A nanobody against bacterial Cu-Zn superoxide dismutase

A proline in a surface loop marks this site on bacterial Cu-Zn superoxide dismutase, an enzyme that disposes of superoxide radicals. Around it lie further loops and a stretch of beta strands, mixing nonpolar side chains with a few charged ones. The binder is a nanobody of 116 residues. All structures and binding effects described here come from computation, and none is a laboratory measurement.

Target sequence: MRPLLLLGVAAMLAGCASAPADRGPLSAEATLKDKDGKQVGVATLIETTEGVRLAVTGFRLPPGAHGLHIHAVGLCEPPEFTSAGAHFNPGGKQHGRMNPAGAHAGDLPNLVVAASGQGGLDITTKAITLSAGPNSVLDKPTALVVHANPDDDKTDPTGNSGGRIACGVITK

Starting nanobody: QVQLQESGGGLVQPGGSLRLSCAASGDISSISQMGWYRQSPGKQRELVATIAPSGLAYHVYSVKGRFTISRENAKNAWYLQMNSLKPEDTGVYYCHALDRYLRDSWGQGTQVTVSS

Predicted complex (target, then binder):
């Protein structure tokens, strides 16, 4: 009787290979592109117990203050970016952090751009979430939009911020 | 939170100058934007000027070329130099700070009156 060498396939590790859901904080990003499709910024969003941290880096942008808003539709069709729709506003409020009837959940501080064409913003807001809910910027696709002019922080519906000069879809 | 103290308001004739000062105390490391607002009688408070941590300043069109916002990091202070003052510049001027958590801090306001 010959002993038969059984090549056992040791597939017993497969049951442990299921990766659990991400254990880190929820995060998202947006690549800001101008009307010509050139990258002019990047945003990162991290949900914390204190709100959503939004860090925006801009480059090759016109110097000055620029309105910065989350828009309700995650589409960035150049050249005018009208595809992004109105400001993200699940609460049905008027525009403006200084408006007694405001603000939109998507209303953010101006992005101030230096003479070099570089700018930045690093803030934490409780007005939006990445986790599911009425103020989630990920439950339905949304977009981050940079405007030509400063937001005056009070005038409905847009703060007189003018045209849209850059747009990026907010994605996981 | 940040506490703000304004000074430098007053009465001035048209064409005159004033310099407003704002001193910040408290959690000043959290300030992400600084500025000046004004409120004319019967109107809402409106932006006059902002300055970023980078030093880039923005002035609204009605004051551009006449007003200059500046900052002095060593003193935790920012300023509004107001030149060529006009009667329409009359109002209460408020120092403003925005922190990284989008909390607004306001000074008590200082009256600026431009009249003959």
């Amino acid at each position: 009787m010959r002993p038969l060498l059984l090549l056992g396939v040791a597939a017993m590790l497969a049951g442990c290979a299921s990766a659990p859901a991400d254990r880190g904080p929820l995060s998202a990003e947006a690549t800001l592109k101008d009307k010509d499709g050139k990258q002019v910024g990047v945003a990162t969003l991290i949900e914390t117990t204190e709100g959503v941290r939004l860090a925006v880096t801009g480059f090759r942008l016109p110097p000055g203050a620029h309105g910065l808003h989350i828009h309700a539709v995650g589409l960035c069709e150049p050249p005018e970016f009208t595809s992004a729709g109105a400001h993200f506003n699940p609460g049905g409020k008027q525009h403006g952090r200084m408006n007694p009837a405001g603000a939109h959940a998507g209303d953010l501080p101006n992005l101030v751009v230096a003479a070099s064409g570089q700018g930045g913003l690093d803030i934490t807001t409780k007005a939006i979430t990445l986790s599911a809910g009425p103020n989630s910027v990920l439950d339905k696709p949304t977009a981050l939009v940079v405007h030509a002019n400063p937001d005056d922080d009070k005038t409905d519906p847009t703060g007189n911020s003018g045209g849209r000069i850059a747009c990026g879809v907010i994605t996981k | 939170q940040v506490q703000l103290q304004e000074s430098g308001g007053g009465l001035v004739q048209p064409g005159g100058s004033l310099r407003l000062s704002c001193a910040a105390s408290g959690d000043i490391s959290s300030i992400s934007q600084m500025g000046w607002y004004r409120q004319s009688p019967g109107k809402q408070r409106e932006l006059v000027a902002t300055i970023a941590p980078s030093g880039l300043a923005y002035h609204v069109y009605s004051v551009k070329g006449r007003f200059t916002i500046s900052r002095e990091n060593a003193k935790n202070a920012w300023y509004l130099q107001m030149n060529s003052l006009k009667p329409e510049d009359t109002g209460v001027y408020y120092c403003h700070a925005l922190d990284r958590y989008l909390r607004d801090s306001w000074g008590q306001g200082t009256q600026v009156t431009v009249s003959s």

Residues are numbered sequentially along each chain, with no antibody numbering scheme. The loop proline is the target's Pro109, and the nanobody's Leu98 and Leu102, both in CDR3, start out resting against it. Each mutant carries one swap and is compared with the running best, which at first is the starting nanobody.

If S30R went into the binder, would the modelled complex be more or less stable?

Result: About equally stable. Neither serine nor arginine at this CDR1 position keeps a steady contact with the target, so the added charge seems to have nothing to act on. Elsewhere, the binder's Arg100 comes close to the target's like-charged Arg53. The swap is not kept.

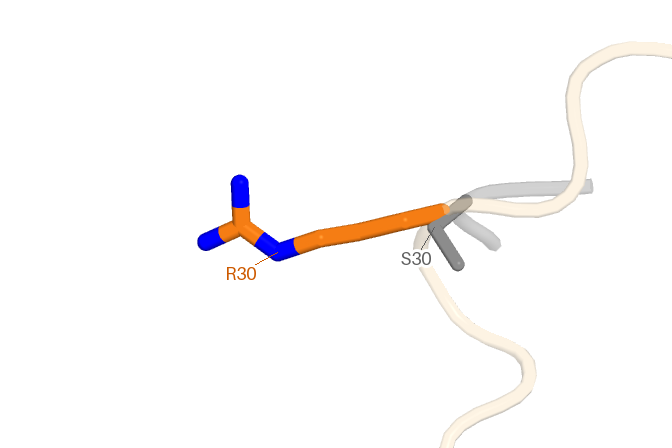
S30R in close-up, with the old side chain gray and the new one orange; target residues, blue in these views, are too distant to appear here. Dashes in these pictures mark polar contacts in a single prediction; the discussion ignores those that don't recur across predictions.

Is the L102G mutant predicted to strengthen or weaken binding to the target?

Result: Predicted to weaken it. The binder's Leu102 lies against the target's Pro109, Ile123 and Thr125, a largely nonpolar patch, whereas the glycine mutant has no reliably modelled position on the target. Removing the side chain probably leaves the patch uncovered and loosens CDR3. Leucine stays.

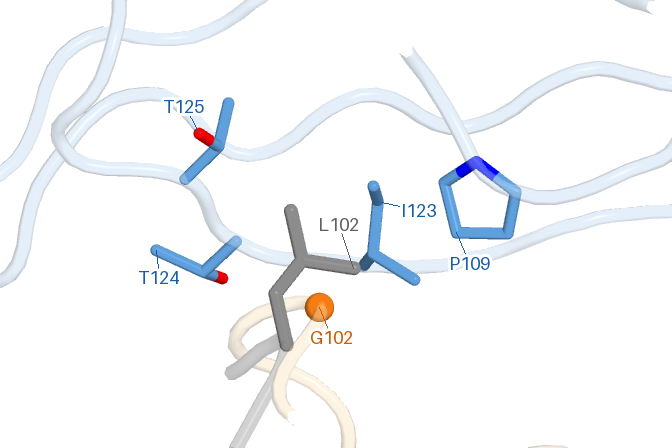
L102G beside the target's Pro109, Ile123, Thr124 and Thr125.

Is the predicted interaction with the target likely to be reinforced by Q33S?

Result: No, likely undermined. Gln33, in the binder's CDR1, hydrogen-bonds to the backbone of the target's Asn110. With serine there, the placement of the nanobody becomes uncertain. Serine can also form hydrogen bonds, but it may be too short to reach this partner, and the swap is dropped.

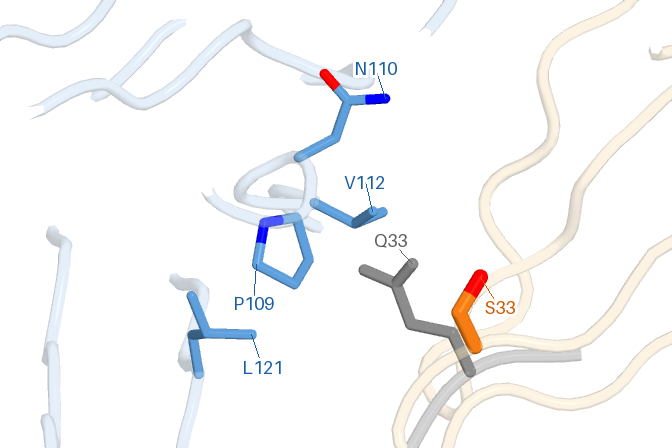
Q33S with the target's Pro109, Asn110, Val112 and Leu121.

If Y58I went into the binder, would the predicted complex gain or lose stability?

Result: It would lose stability. Tyr58 of the binder's CDR2 rests on the target's Ala65, and the isoleucine mutant yields no dependable arrangement of the complex. A flat ring plausibly covers such a small residue better than a shorter, branched side chain does. The starting nanobody remains the running best.

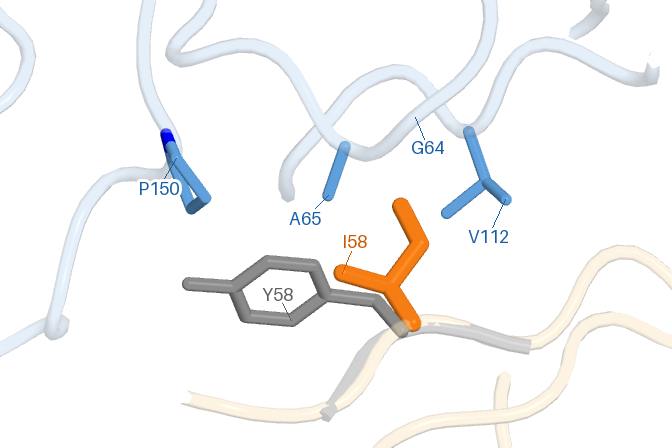
Y58I near the target's Gly64, Ala65, Val112 and Pro150.

Is L102M predicted to strengthen or weaken binding?

Result: Predicted to strengthen it. Methionine meets the same target residues as leucine: Pro109, Ile123 and Thr125. Meanwhile the binder's Gln33 loses its hydrogen bond to the target's Asn110, and its framework Trp106 leaves the target's Met98. The contacts alone do not explain the gain, though an unbranched, flexible side chain may fit the patch more closely. This mutant becomes the running best.

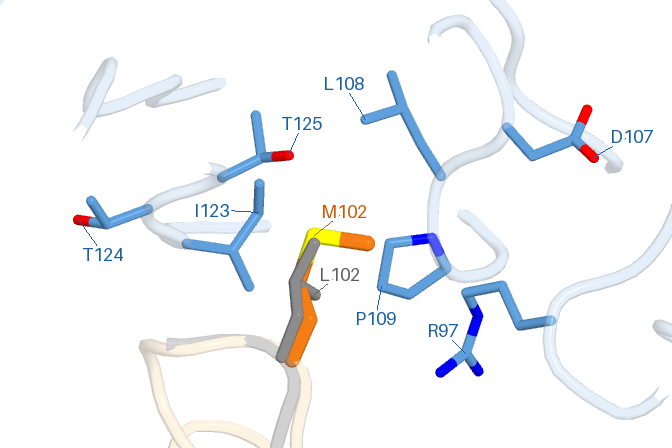
L102M among target residues including Pro109, Ile123 and Thr125.

Is M102E likely to reinforce the modelled interaction?

Result: No, likely undermined, and severely. The binder's Met102 covers the target's Pro109, Ile123 and Thr125, but the glutamate mutant cannot be placed with confidence. The side chains are similar in length, so the likely cost is that of pulling a negative charge out of water and onto a nonpolar surface. Methionine stays.

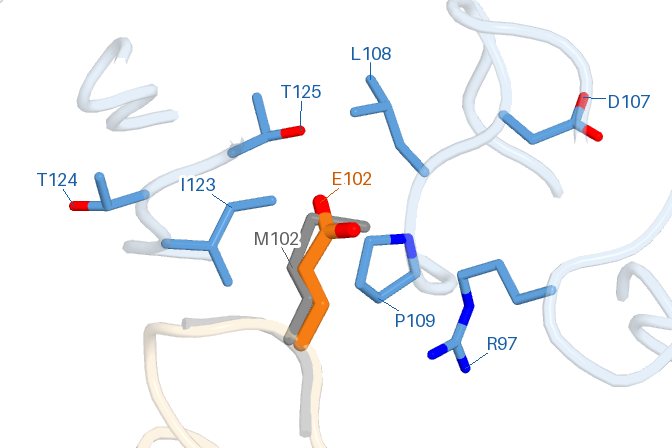
M102E with the target's Arg97, Pro109, Ile123 and Thr125 among the residues drawn.

With R100L in the binder, would the computed complex be more or less stable?

Result: Much less stable. In the running best, Arg100 of CDR3 forms a backbone-to-backbone hydrogen bond with the target's Thr124 and sits near the target's Arg53. Leucine removes that pairing of positive charges and could in principle keep the backbone bond, yet no trustworthy bound arrangement emerges. The contacts do not account for the loss, and the swap is discarded.

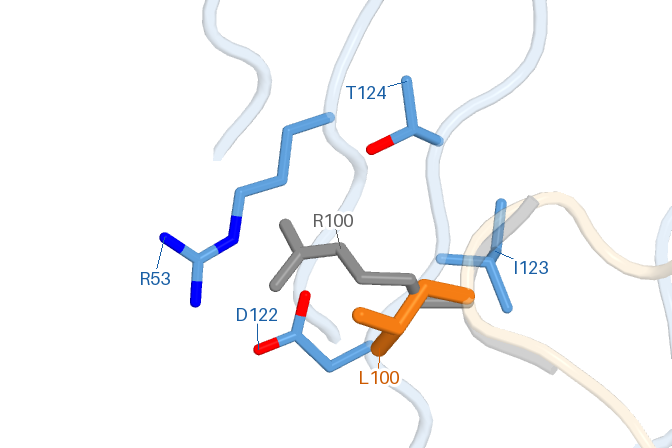
R100L next to the target's Arg53, Asp122, Ile123 and Thr124.

Is the R100W mutant predicted to bind more strongly or more weakly?

Result: Far more weakly, by prediction. The binder's Arg100 pairs its backbone with the target's Thr124, while tryptophan, like leucine, leaves the nanobody without a well-defined position. One inference is that this spot suits a long, flexible, polar side chain better than a hydrophobic one, despite the target's nearby Arg53. Arginine is retained.

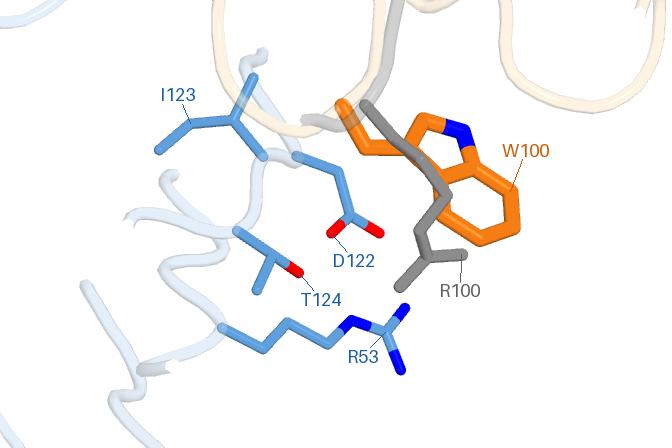
R100W alongside the target's Arg53, Asp122, Ile123 and Thr124.

Is the predicted interaction likely to be reinforced by A52L?

Result: Yes, likely reinforced. Ala52 in the binder's CDR2 makes no lasting contact, whereas leucine reaches the target's Val112 and Gly120. The binder's Gln33 also regains its hydrogen bond to the backbone of the target's Asn110, although the binder's Tyr58 gives up a contact with Val112. Leucine appears to fill a nonpolar space that alanine leaves empty. The running best now carries A52L/L102M.

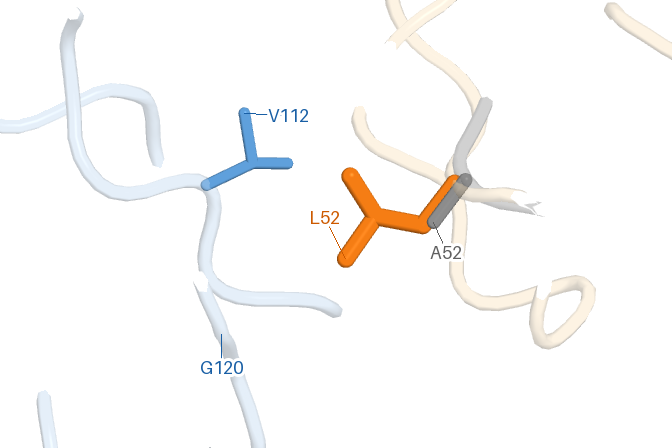
A52L with the target's Val112 and Gly120.

If S32I went into the binder, would the modelled complex be more or less stable?

Result: Less stable. Ser32 in the binder's CDR1 hydrogen-bonds to the backbone of the target's Asp122. Isoleucine has no hydroxyl and only grazes the target's Leu121, Asp122 and Ile123. CDR2 shifts as well, with Leu52, Leu56 and Tyr58 leaving the target's Gly120, Gln118 and Pro63 respectively. The binder's Tyr58 and Trp106 pick up the target's Ala65 and Met98, but this apparently does not make up for the losses. Serine stays.

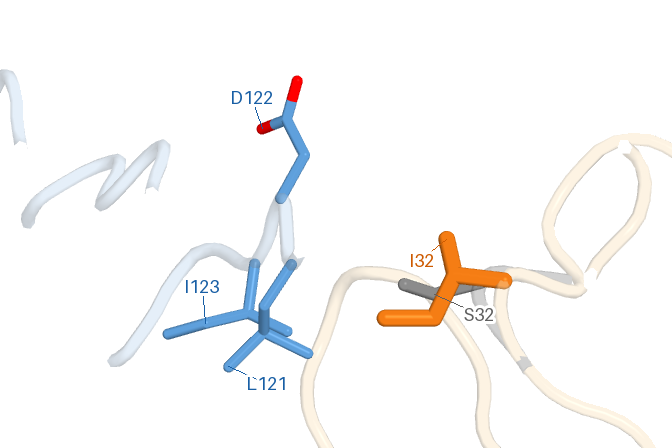
S32I beside the target's Leu121, Asp122 and Ile123.

Is the D104E mutant predicted to strengthen or weaken binding?

Result: Predicted to weaken it greatly. Asp104 in the binder's CDR3 forms a salt bridge with the target's Arg97 and leans on the target's Met98. Glutamate keeps the charge, yet the model no longer settles on a convincing complex. Its extra methylene group may carry the carboxylate past the best position for the bridge. The swap is not kept.

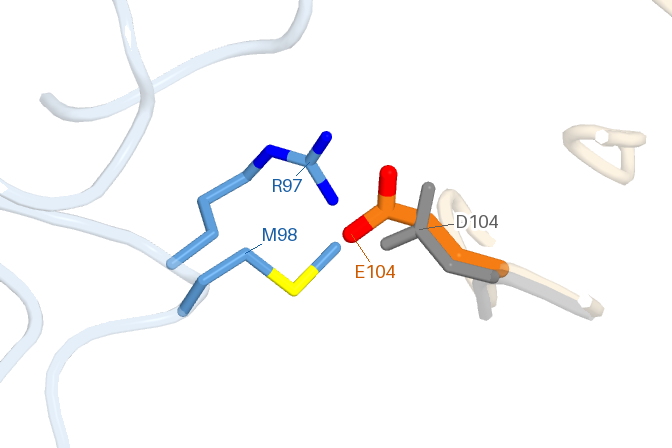
D104E with the target's Arg97 and Met98.

Is L52G likely to reinforce the computed interaction?

Result: No, likely undermined by a wide margin. The binder's Leu52 sits on the target's Val112 and Gly120, and glycine holds no steady contact at all. The hydrogen bonds from the binder's Ser32 and Gln33 to the target's Asp122 and Asn110 vanish too, which suggests that leucine helps keep CDR1 seated. Leucine stays.

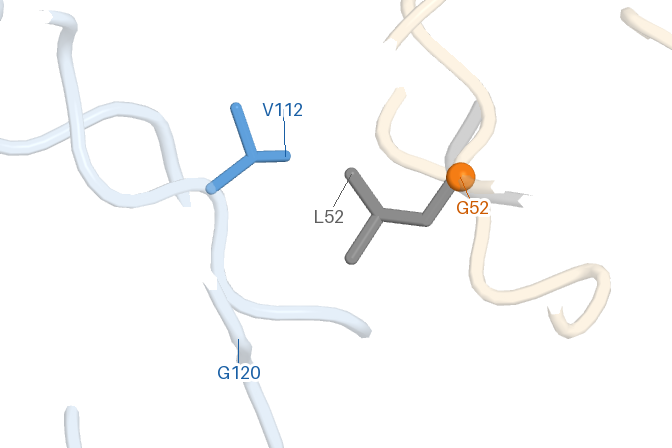
L52G near the target's Val112 and Gly120.

If M102K went into the binder, would the predicted complex be more or less stable?

Result: Much less stable. The binder's Met102 contacts the target's Pro109, Ile123 and Thr125, while the lysine mutant finds no secure placement. Since glutamate also fares badly here, the patch seems to disfavor charge of either sign. The running best is unchanged.

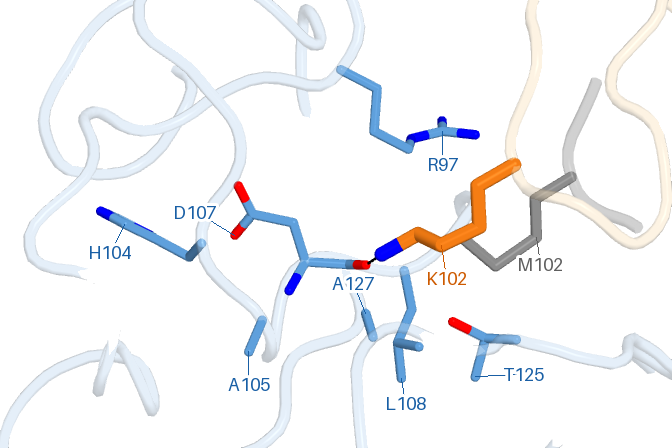
M102K with target residues including Arg97, Asp107, Leu108 and Thr125.

Is L52Y predicted to strengthen or weaken binding to the target?

Result: Predicted to weaken it sharply. Tyrosine keeps leucine's contact with the target's Val112 but not with Gly120. The binder's Thr50 also leaves Val112, and its Ser32 and Gln33 lose their hydrogen bonds to the target backbone. New framework contacts appear, a backbone hydrogen bond from Arg45 to the target's Lys154 and packing of Trp106 on the target's Met98. The ring is probably too bulky and tilts the nanobody, so leucine is kept.

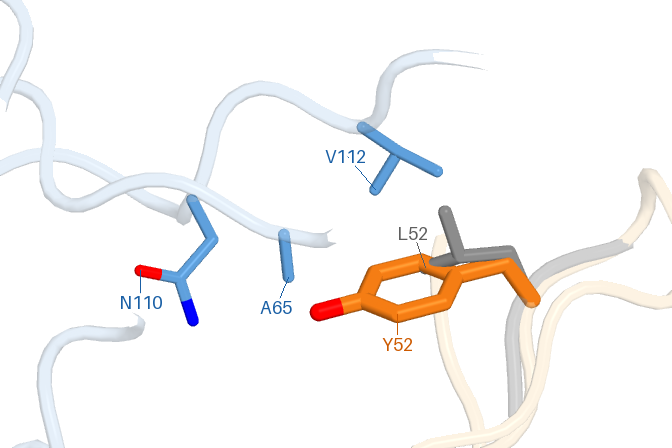
L52Y with the target's Ala65, Asn110 and Val112.

Is the modelled interaction likely to be reinforced by Y101P?

Result: Yes, likely reinforced. Tyr101 in the binder's CDR3 hydrogen-bonds to the target's Glu50 and lies against both Glu50 and Thr124. Proline gives this up and only brushes Thr124, but the binder's Arg100 now packs against the target's Ile123. Because proline restricts the backbone, it may hold the loop in a shape that suits its neighbors, a benefit the contacts cannot confirm. The swap joins the running best.

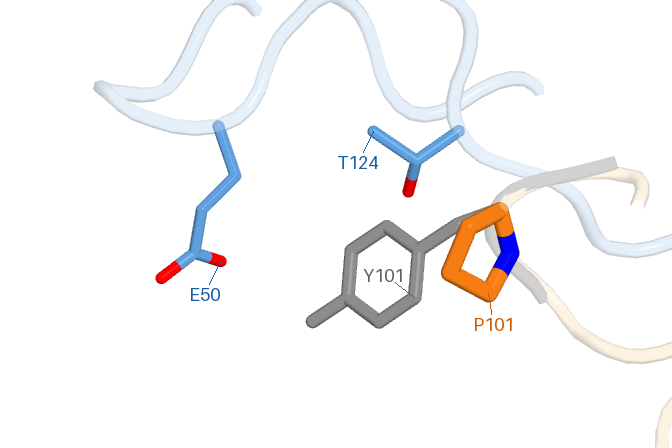
Y101P beside the target's Glu50 and Thr124.

The best design overall is A52L/Y101P/L102M. It is predicted to bind far better than the starting nanobody, and its interface is modelled with confidence.

Final nanobody: QVQLQESGGGLVQPGGSLRLSCAASGDISSISQMGWYRQSPGKQRELVATILPSGLAYHVYSVKGRFTISRENAKNAWYLQMNSLKPEDTGVYYCHALDRPMRDSWGQGTQVTVSS

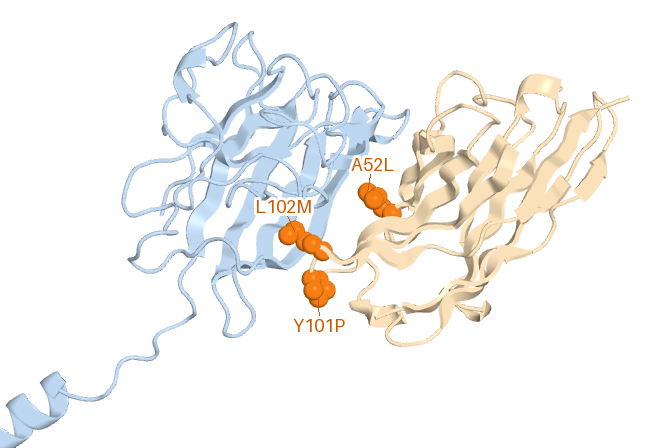
The whole final complex, with the target pale blue, the binder pale orange and the side chains that differ from the start as orange spheres.

The predictions favor a binder that covers this target's nonpolar patches with well-sized side chains. At binder position 102 they prefer methionine, then leucine, against the target's Pro109, Ile123 and Thr125. At position 52 they prefer leucine against the target's Val112 and Gly120, and at position 58 tyrosine over isoleucine. The binder's Thr50, Leu56 and Leu98 add packing, though no swap tests them.

Among polar contacts, the predictions favor the binder's Ser32 and Gln33 for hydrogen bonds to the target backbone, and Asp104 for the salt bridge to the target's Arg97. They also favor Arg100, whose backbone pairs with the target's Thr124, followed by proline at 101. They count against glycine or a charge at 102, glycine or tyrosine at 52, leucine or tryptophan at 100, isoleucine at 32, a shortened side chain at 33 and a lengthened acid at 104.